# Variants of a minibinder against a DUF1579 domain-containing protein

The target is a DUF1579 domain-containing protein from Propionibacteriales.

Target sequence: MPENNPATDQSPAEALQTLAPLIGHWTVSGPSSSGTVSYEWYDGGNFIVQRVDLGEEGRGIEYIGLDADSGTLRSHFFGTNGKILEYTYELAGSTLTIWFGGPESPAKFVGEFNADYTVNTGAWQWPGGGYESTMTRRDGDDQ

Starting binder sequence: LSEKEERKLYVEELFEEFMKLMTKLLYDIYDAVEEQKGTAGVNVTRQETFNGMHEWMRENLEKLMKDYGFTEKEREKLRKKFEKEMKKLQ

Co-folded model of the target and the binder:
């Protein structure tokens, strides 16, 4: 018999509304170079699609959705190098957290939005390493 | 199965699932770090990541054993198994 599978009553579209401040086009600045990302609603409103272009080695597409079993916003990134990676997203007030894998992961991004949600300043961290990363909304974005 | 045998199987199954998750996490982090080298300025070596993750995983094994109420004999057995498994990943 199939198992009952609700960790949440929310629809995917309702759950994803917490990430609405991400929607738009951004410049992402690393330690010595920059790239771009965009977040858009996928047709139907049940996913957010992130398109990532961090240069020749860091391109891909990512789908963010509600994982019904855990009730978390989970994603799958598909890199142009053929790798598939999973993340978990949370925007709580001004704090954006992106765990590599699930929320118990030690590998995560933590960043803070400014008051008008046009700059997020943060860092990726994991045991043994890390780097700072800033996301700045591009001029002329309308969402 | 006796209660003792069921206990042993339970402990082993939890440990095996822990190691499976930790191993997957480690290799996925290696993959993510390789992706980030294209962002420039990410100079973390695989060995540095392994060393940090090894310590973090050790701490998480201790937490798991505490949370599930493993006996000291069970804990010592799993600590030895854990270090053997981590050596294979190095």
């Amino acid at each position: 018999m199939p198992e009952n599978n609700p960790a949440t009553d929310q629809s995917p579209a309702e759950a994803l509304q917490t990430l609405a401040p991400l929607i738009g086009h951004w410049t992402v600045s690393g330690p010595s170079s920059s790239g771009t990302v965009s977040y858009e609603w996928y047709d139907g409103g049940n996913f957010i699609v992130q398109r990532v272009d961090l240069g020749e080695e860091g391109r891909g597409i990512e789908y963010i959705g509600l994982d019904a079993d855990s009730g978390t916003l989970r994603s799958h990134f598909f890199g142009t190098n053929g790798k598939i990676l999973e993340y978990t997203y949370e925007l709580a007030g001004s704090t954006l957290t992106i765990w590599f894998g699930g929320p118990e992961s030690p590998a995560k991004f933590v960043g803070e939005f400014n008051a008008d949600y046009t700059v997020n300043t943060g860092a990726w961290q994991w045991p043994g390493g890390g780097y700072e990363s800033t996301m700045t909304r591009r001029d002329g974005d309308d969402q | 199965l006796s209660e003792k045998e069921e206990r042993k199987l339970y402990v082993e199954e939890l440990f095996e699932e822990f190691m499976k998750l930790m191993t997957k996490l480690l290799y996925d982090i290696y993959d993510a770090v390789e992706e980030q080298k294209g962002t420039a300025g990410v100079n973390v070596t695989r060995q540095e990541t392994f060393n940090g993750m090894h310590e973090w995983m050790r701490e998480n094994l201790e937490k798991l054993m505490k949370d599930y109420g493993f006996t000291e004999k069970e804990r010592e057995k799993l600590r030895k198994k854990f270090e053997k498994e981590m050596k294979k990943l190095q």

All structures and effects described here come from comparing computed models, and none has been measured.

1. Q36I, in the binder's first helix, leaves predicted affinity about where it was. The glutamine lies against the target's Y131 and hydrogen bonds to it, whereas isoleucine keeps only the packing. A backbone hydrogen bond appears between binder A40 and target S33, which may make up for the lost one. The starting design remains the best design so far.

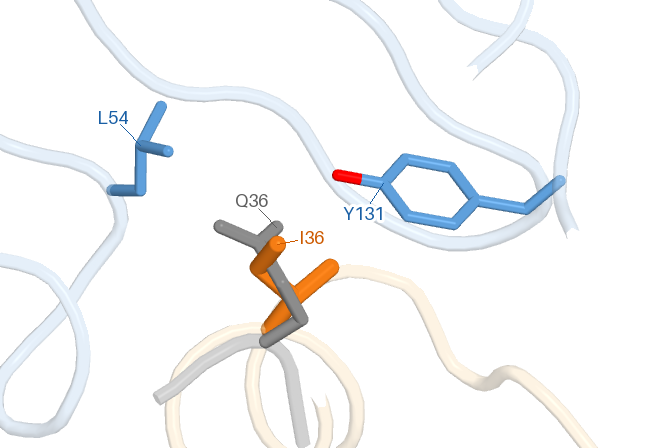
Q36I beside target L54 and Y131, with the old side chain in gray, the new one in orange and the target's residues in blue. These views use one predicted model apiece and draw its polar contacts as dashes; some don't hold up in repeat predictions, and the text doesn't count them.

2. G41N and G52F together bring a large predicted loss. Binder G41, in the loop after the first helix, just brushes the target's S32, and G52, in the second helix, grazes the target's P127 and G128. The mutant cannot be placed on the target with confidence, so there are no new contacts to read. Either site may lack room for a side chain, but the two effects cannot be separated, and both glycines stay.

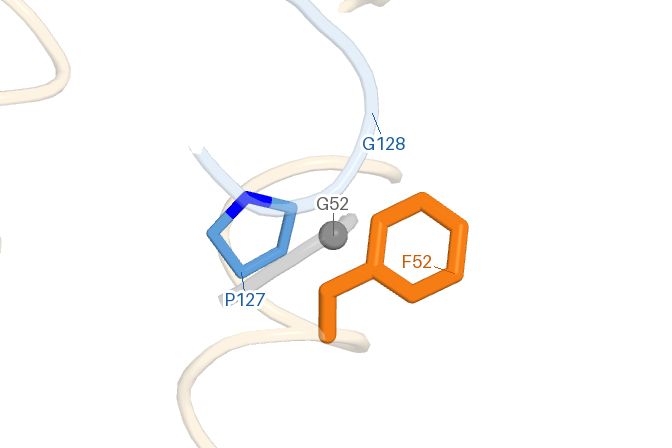
The G52F change, with target residues P127 and G128.

3. With M53V, in the second helix, the binder is predicted to bind far more weakly. The methionine rests against P106 and P127, prolines from separate loops of the target. No reliable bound arrangement emerges for the mutant. Valine is probably too short to span those rings, and its branched β-carbon is also less suited to a helix. M53 is retained.

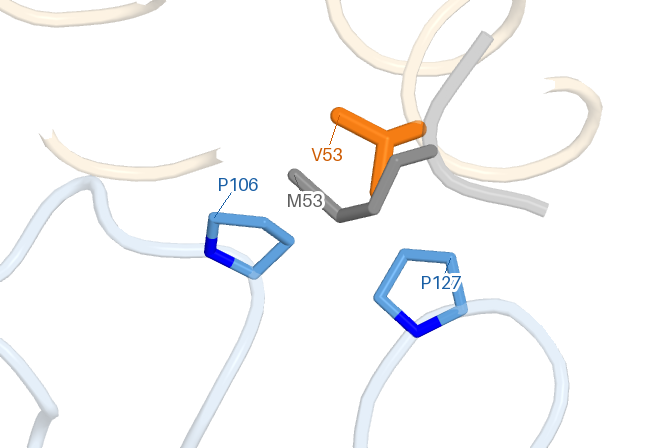
M53V next to the target's P106 and P127.

4. I29V and G38I, both in the first helix, make predicted affinity rise sharply. I29 contacts the target's F100, A107 and W126, while the smaller valine lies against target P106. At position 38, isoleucine turns a glancing approach to target E57 into real packing, presumably along the glutamate's methylene groups. The salt bridge to target K83 passes from binder D31 to E35, which also meets target L85. Binder D31 now touches F100, and binder V44 leaves W126. Neither change can be credited alone, and both are carried forward.

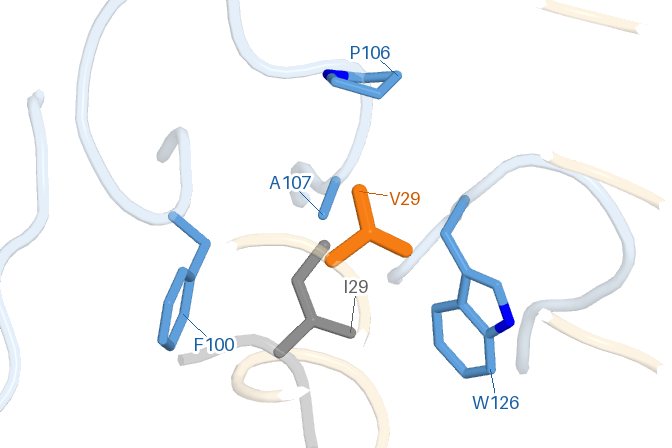
The I29V change among target F100, P106, A107 and W126.

5. A32V is expected to hurt. Alanine at this first-helix position sits against the target's F100, and valine does the same without finding another partner. Binder V29 even gains a contact with target W126, so the contacts do not account for the loss. One possible cost is the exchange of a strong helix former for a β-branched residue. The change is dropped.

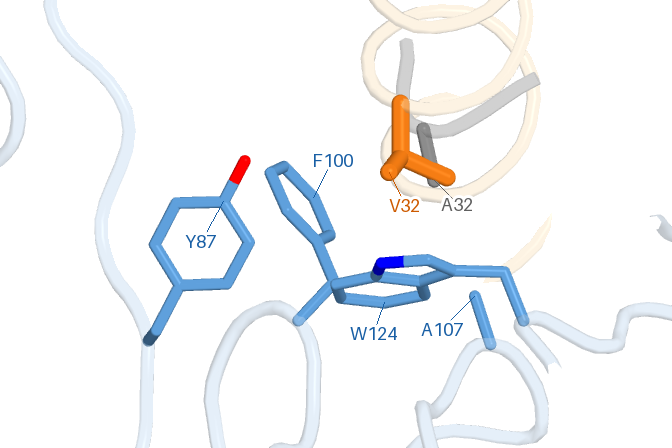
A32V with the target's Y87, F100, A107 and W124.

6. Predicted affinity falls with T39G, near the end of the first helix. The backbone hydrogen bond to target S33 survives, but the threonine's packing against target L54 goes. Contacts also shift along the helix: binder V29 picks up target W126 as binder Q36 loses it, E35 gains target N81 and packs against K83, and D31 leaves target F100. Lost packing and a more flexible backbone could both contribute, and T39 stays.

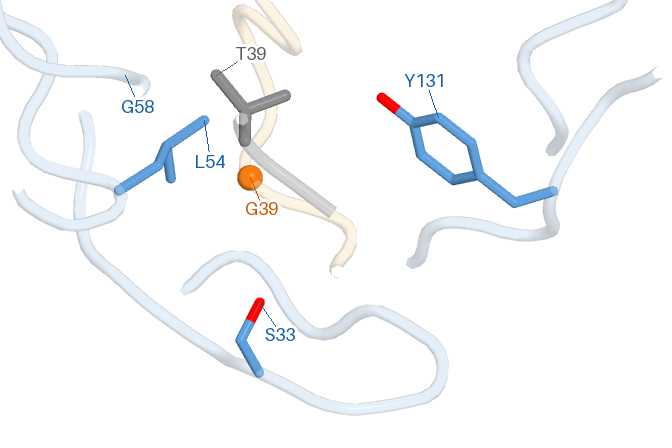
T39G and the surrounding target residues S33, L54, G58 and Y131.

7. D28A makes no appreciable difference to predicted binding. In the best design so far, this first-helix aspartate only skims the target's F100, and alanine does no more. Binder T39 loses its contact with target L54 at no evident cost. The carboxylate seems to contribute little on balance, and the alanine is not adopted.

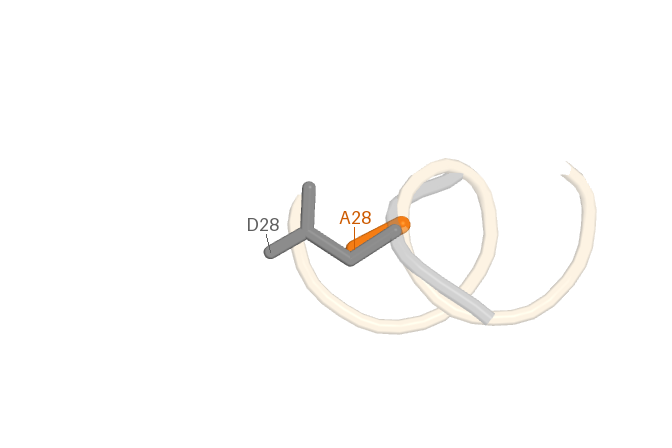
D28A, with no target residue near enough to be drawn.

8. D28L gives a predicted gain. Where aspartate hardly reaches the target's F100, leucine settles against that ring and also meets S105 in the neighbouring target loop. Since removing the charge with alanine was neutral, the benefit probably comes from a nonpolar side chain long enough to cover part of the aromatic surface. L28 joins V29 and I38 in the best design so far.

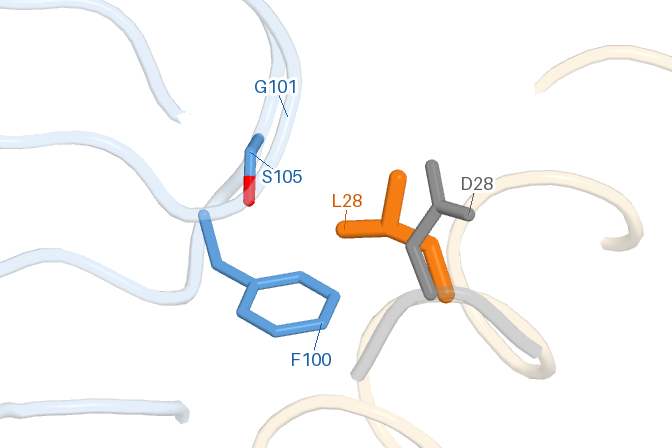
D28L alongside target F100, G101 and S105.

9. The L28K mutant is predicted to bind much more weakly. Leucine's packing against target F100 and S105 gives way to a marginal touch on F100. Lysine has the length, but it is flexible and its charged tip prefers water, which probably makes it a poor cover for a phenyl ring. Leucine is kept.

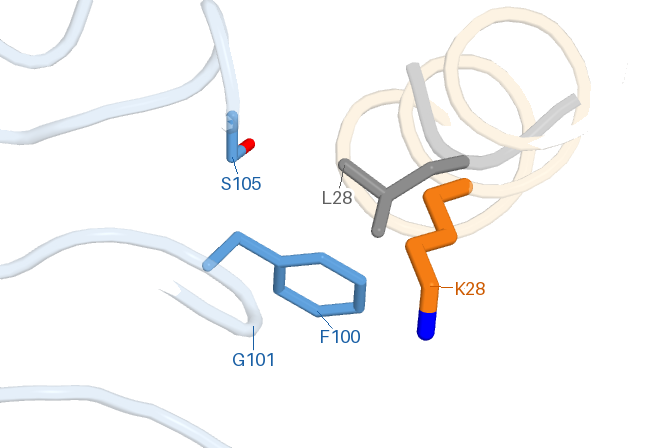
L28K shown with F100, G101 and S105 of the target.

10. A32V, now made with L28 in place, again comes out as a predicted loss. Valine keeps the alanine's contact with target F100 and adds target A107, but binder D31 parts from F100 and binder Q36 from target W124. A branch so close to the backbone may disturb how the helix sits, costing its neighbours more than it adds. The mutant is set aside.

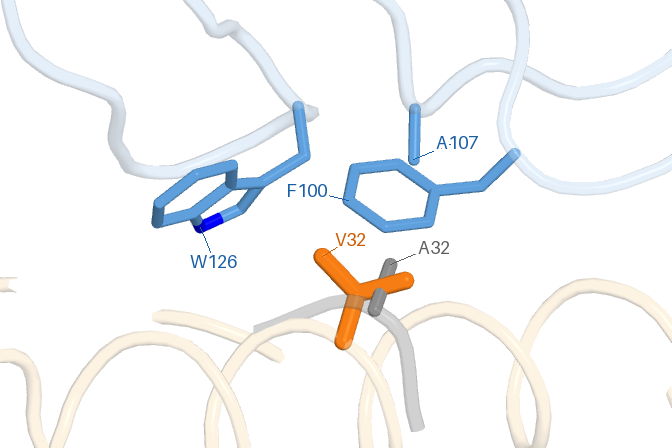
A32V near target residues F100, A107 and W126.

11. Combining V33E and E35M in the first helix is expected to hurt. V33 lies against the target's W126, which glutamate scarcely reaches. Methionine at 35 keeps target L85 and adds F100, but gives up the salt bridge to target K83. Binder D31 takes over that bridge and touches L85, binder L28 shifts from target S105 to G101, and binder Q36 loses both target W124 and its hydrogen bond to Y131. A charge beside the tryptophan is a plausible cause, though either change could be responsible. Neither is kept.

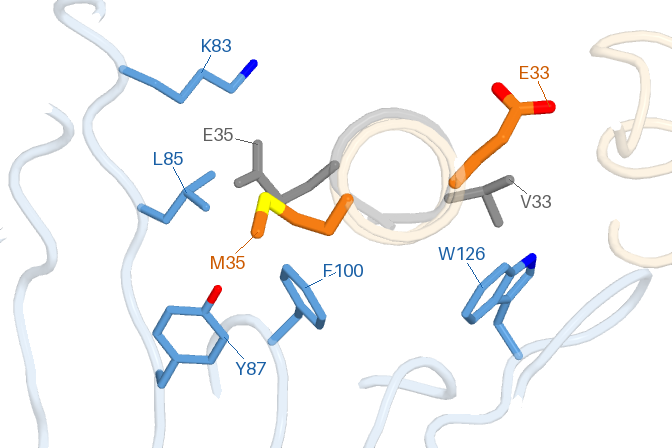
V33E and E35M with target K83, L85, Y87, F100 and W126.

12. A32I makes predicted affinity fall steeply. Despite its extra bulk, isoleucine contacts only target F100, as alanine does, and binder Q36 loses its contact with target W124. That modest difference hardly explains so large an effect. Taken with the valine mutants, it suggests that β-branched side chains fit badly at this point on the helix. The best design so far is unchanged.

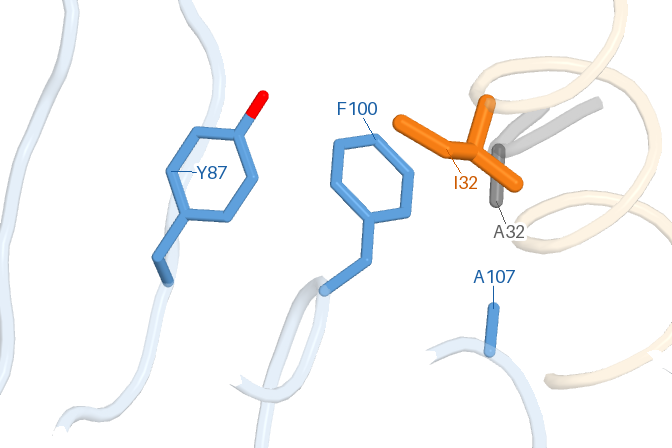
A32I beside Y87, F100 and A107 of the target.

13. A32F with Q36M is predicted to bind about as well as the best design so far. Phenylalanine extends beyond target F100 to A107, W124 and W126. Methionine still lies against target Y131, but lacks the glutamine's hydrogen bond to it and its contacts with W124 and W126. Binder L28 also loses target S105. A gain at one position may be cancelling a loss at the other, and the pair is not taken forward.

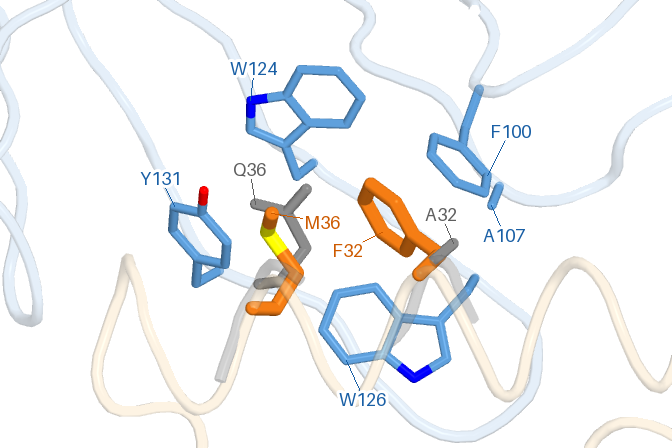
A32F and Q36M among target F100, A107, W124, W126 and Y131.

14. V29L and G52R together are expected to hurt badly. Leucine keeps the valine's contacts with target P106 and W126 and adds P127, while arginine presses against target P127 and G128, which glycine only grazed. Meanwhile binder M53 loses P127 and binder L28 loses target S105. The larger side chains may crowd the target's P127 loop and displace better packing, although their shares of the loss are unknown. Both are discarded.

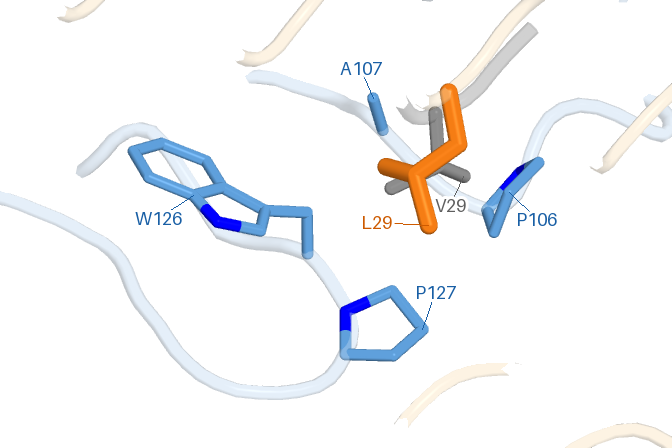
The V29L change, with target P106, A107, W126 and P127.

15. E76K has essentially no effect on predicted affinity. The position lies in the binder's third helix, and neither glutamate nor lysine makes a consistent contact with the target. A neutral result is reasonable for a charge reversal away from the interface, and E76 is left in place.

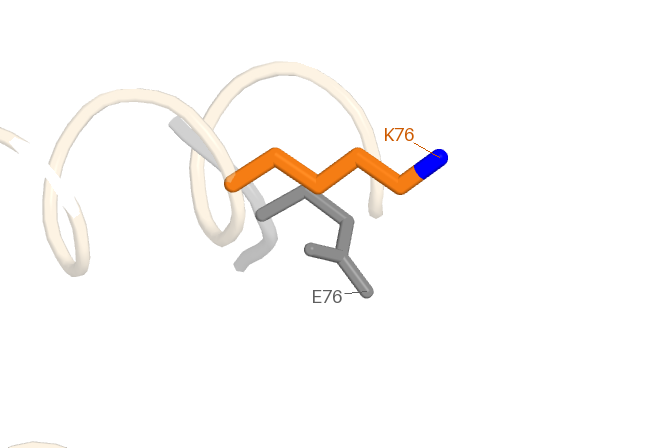
E76K, with no target residue within drawing distance.

16. L28Y produces a large predicted loss. Leucine lies snugly against target F100 and S105, whereas tyrosine makes only glancing contacts with these and with target G102 and E104. Its long, rigid ring and polar hydroxyl apparently cannot settle where leucine does, so shape seems to matter here as well as nonpolar surface. L28 stays.

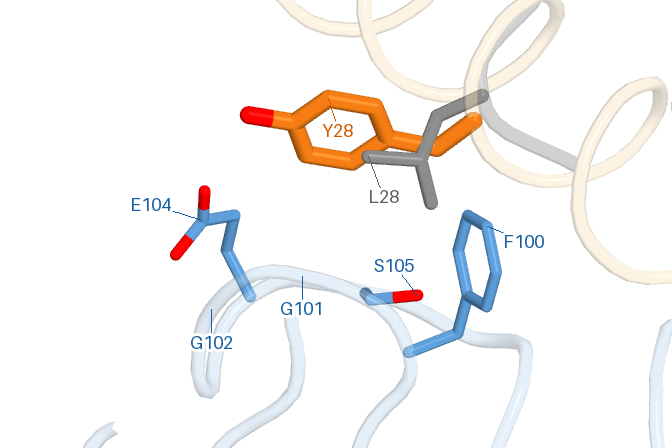
L28Y with the target's F100, G101, G102, E104 and S105.

17. With A32F alone, the binder is predicted to bind more tightly. Alanine reaches only target F100, while the phenyl ring nestles among F100, A107, W124 and W126. Unbranched at the β-carbon, phenylalanine can probably enter this aromatic cluster without the penalty seen for valine and isoleucine. Binder L28 gives up target S105, and binder Q36 gives up W124 and W126 but keeps its hydrogen bond to target Y131. Comparison with mutant 13 suggests that Q36M offset the benefit there, perhaps by removing that bond. A32F is kept.

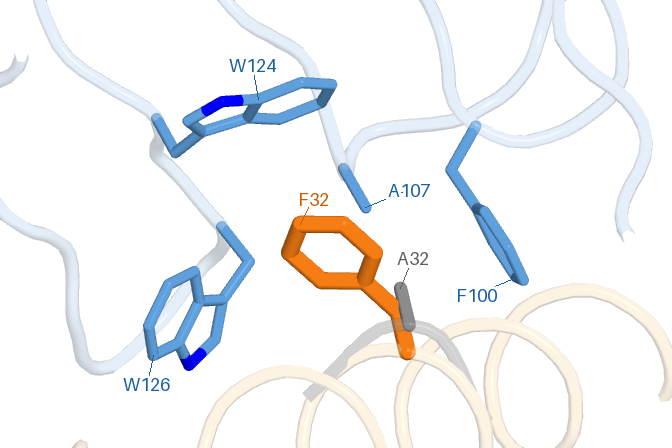
A32F surrounded by target F100, A107, W124 and W126.

The best design overall is mutant 17, which carries D28L, I29V, A32F and G38I. Its interface is modelled with confidence, and it is predicted to bind far more tightly than the starting design.

Final sequence: LSEKEERKLYVEELFEEFMKLMTKLLYLVYDFVEEQKITAGVNVTRQETFNGMHEWMRENLEKLMKDYGFTEKEREKLRKKFEKEMKKLQ

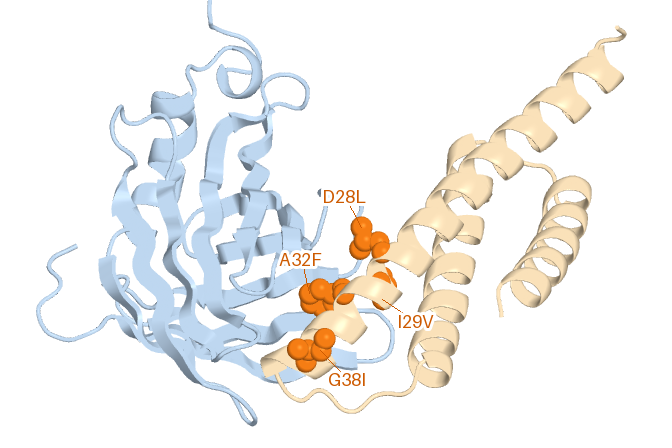
The whole final complex, with the target in pale blue, the binder in pale orange and the side chains that differ from the start as orange spheres.

The predictions favor a binder whose first helix lays well-fitted nonpolar side chains over the target's F100, A107, W124 and W126. Phenylalanine at binder position 32 reaches across this patch, leucine at 28 covers F100, and valines at 29 and 33 meet W126. V29 and I38, the latter lying against target E57, are supported only as a pair. From the second helix, M53 and W56 rest on the target's P106 and P127, and position 53 appears to need a long, flexible hydrophobic side chain.

Around this core, the favored design keeps a salt bridge from binder E35 to target K83 and a hydrogen bond from binder Q36 to target Y131, although isoleucine at 36 is tolerated in the starting design. Threonine is preferred to glycine at 39.

The predictions argue against β-branched residues at binder position 32, lysine or tyrosine at 28, and valine at 53. They also disfavor V33E with E35M, and both mutants that put a large residue at 52, though each of those carries a second change. Added bulk is expected to help only where its shape suits the target's surface.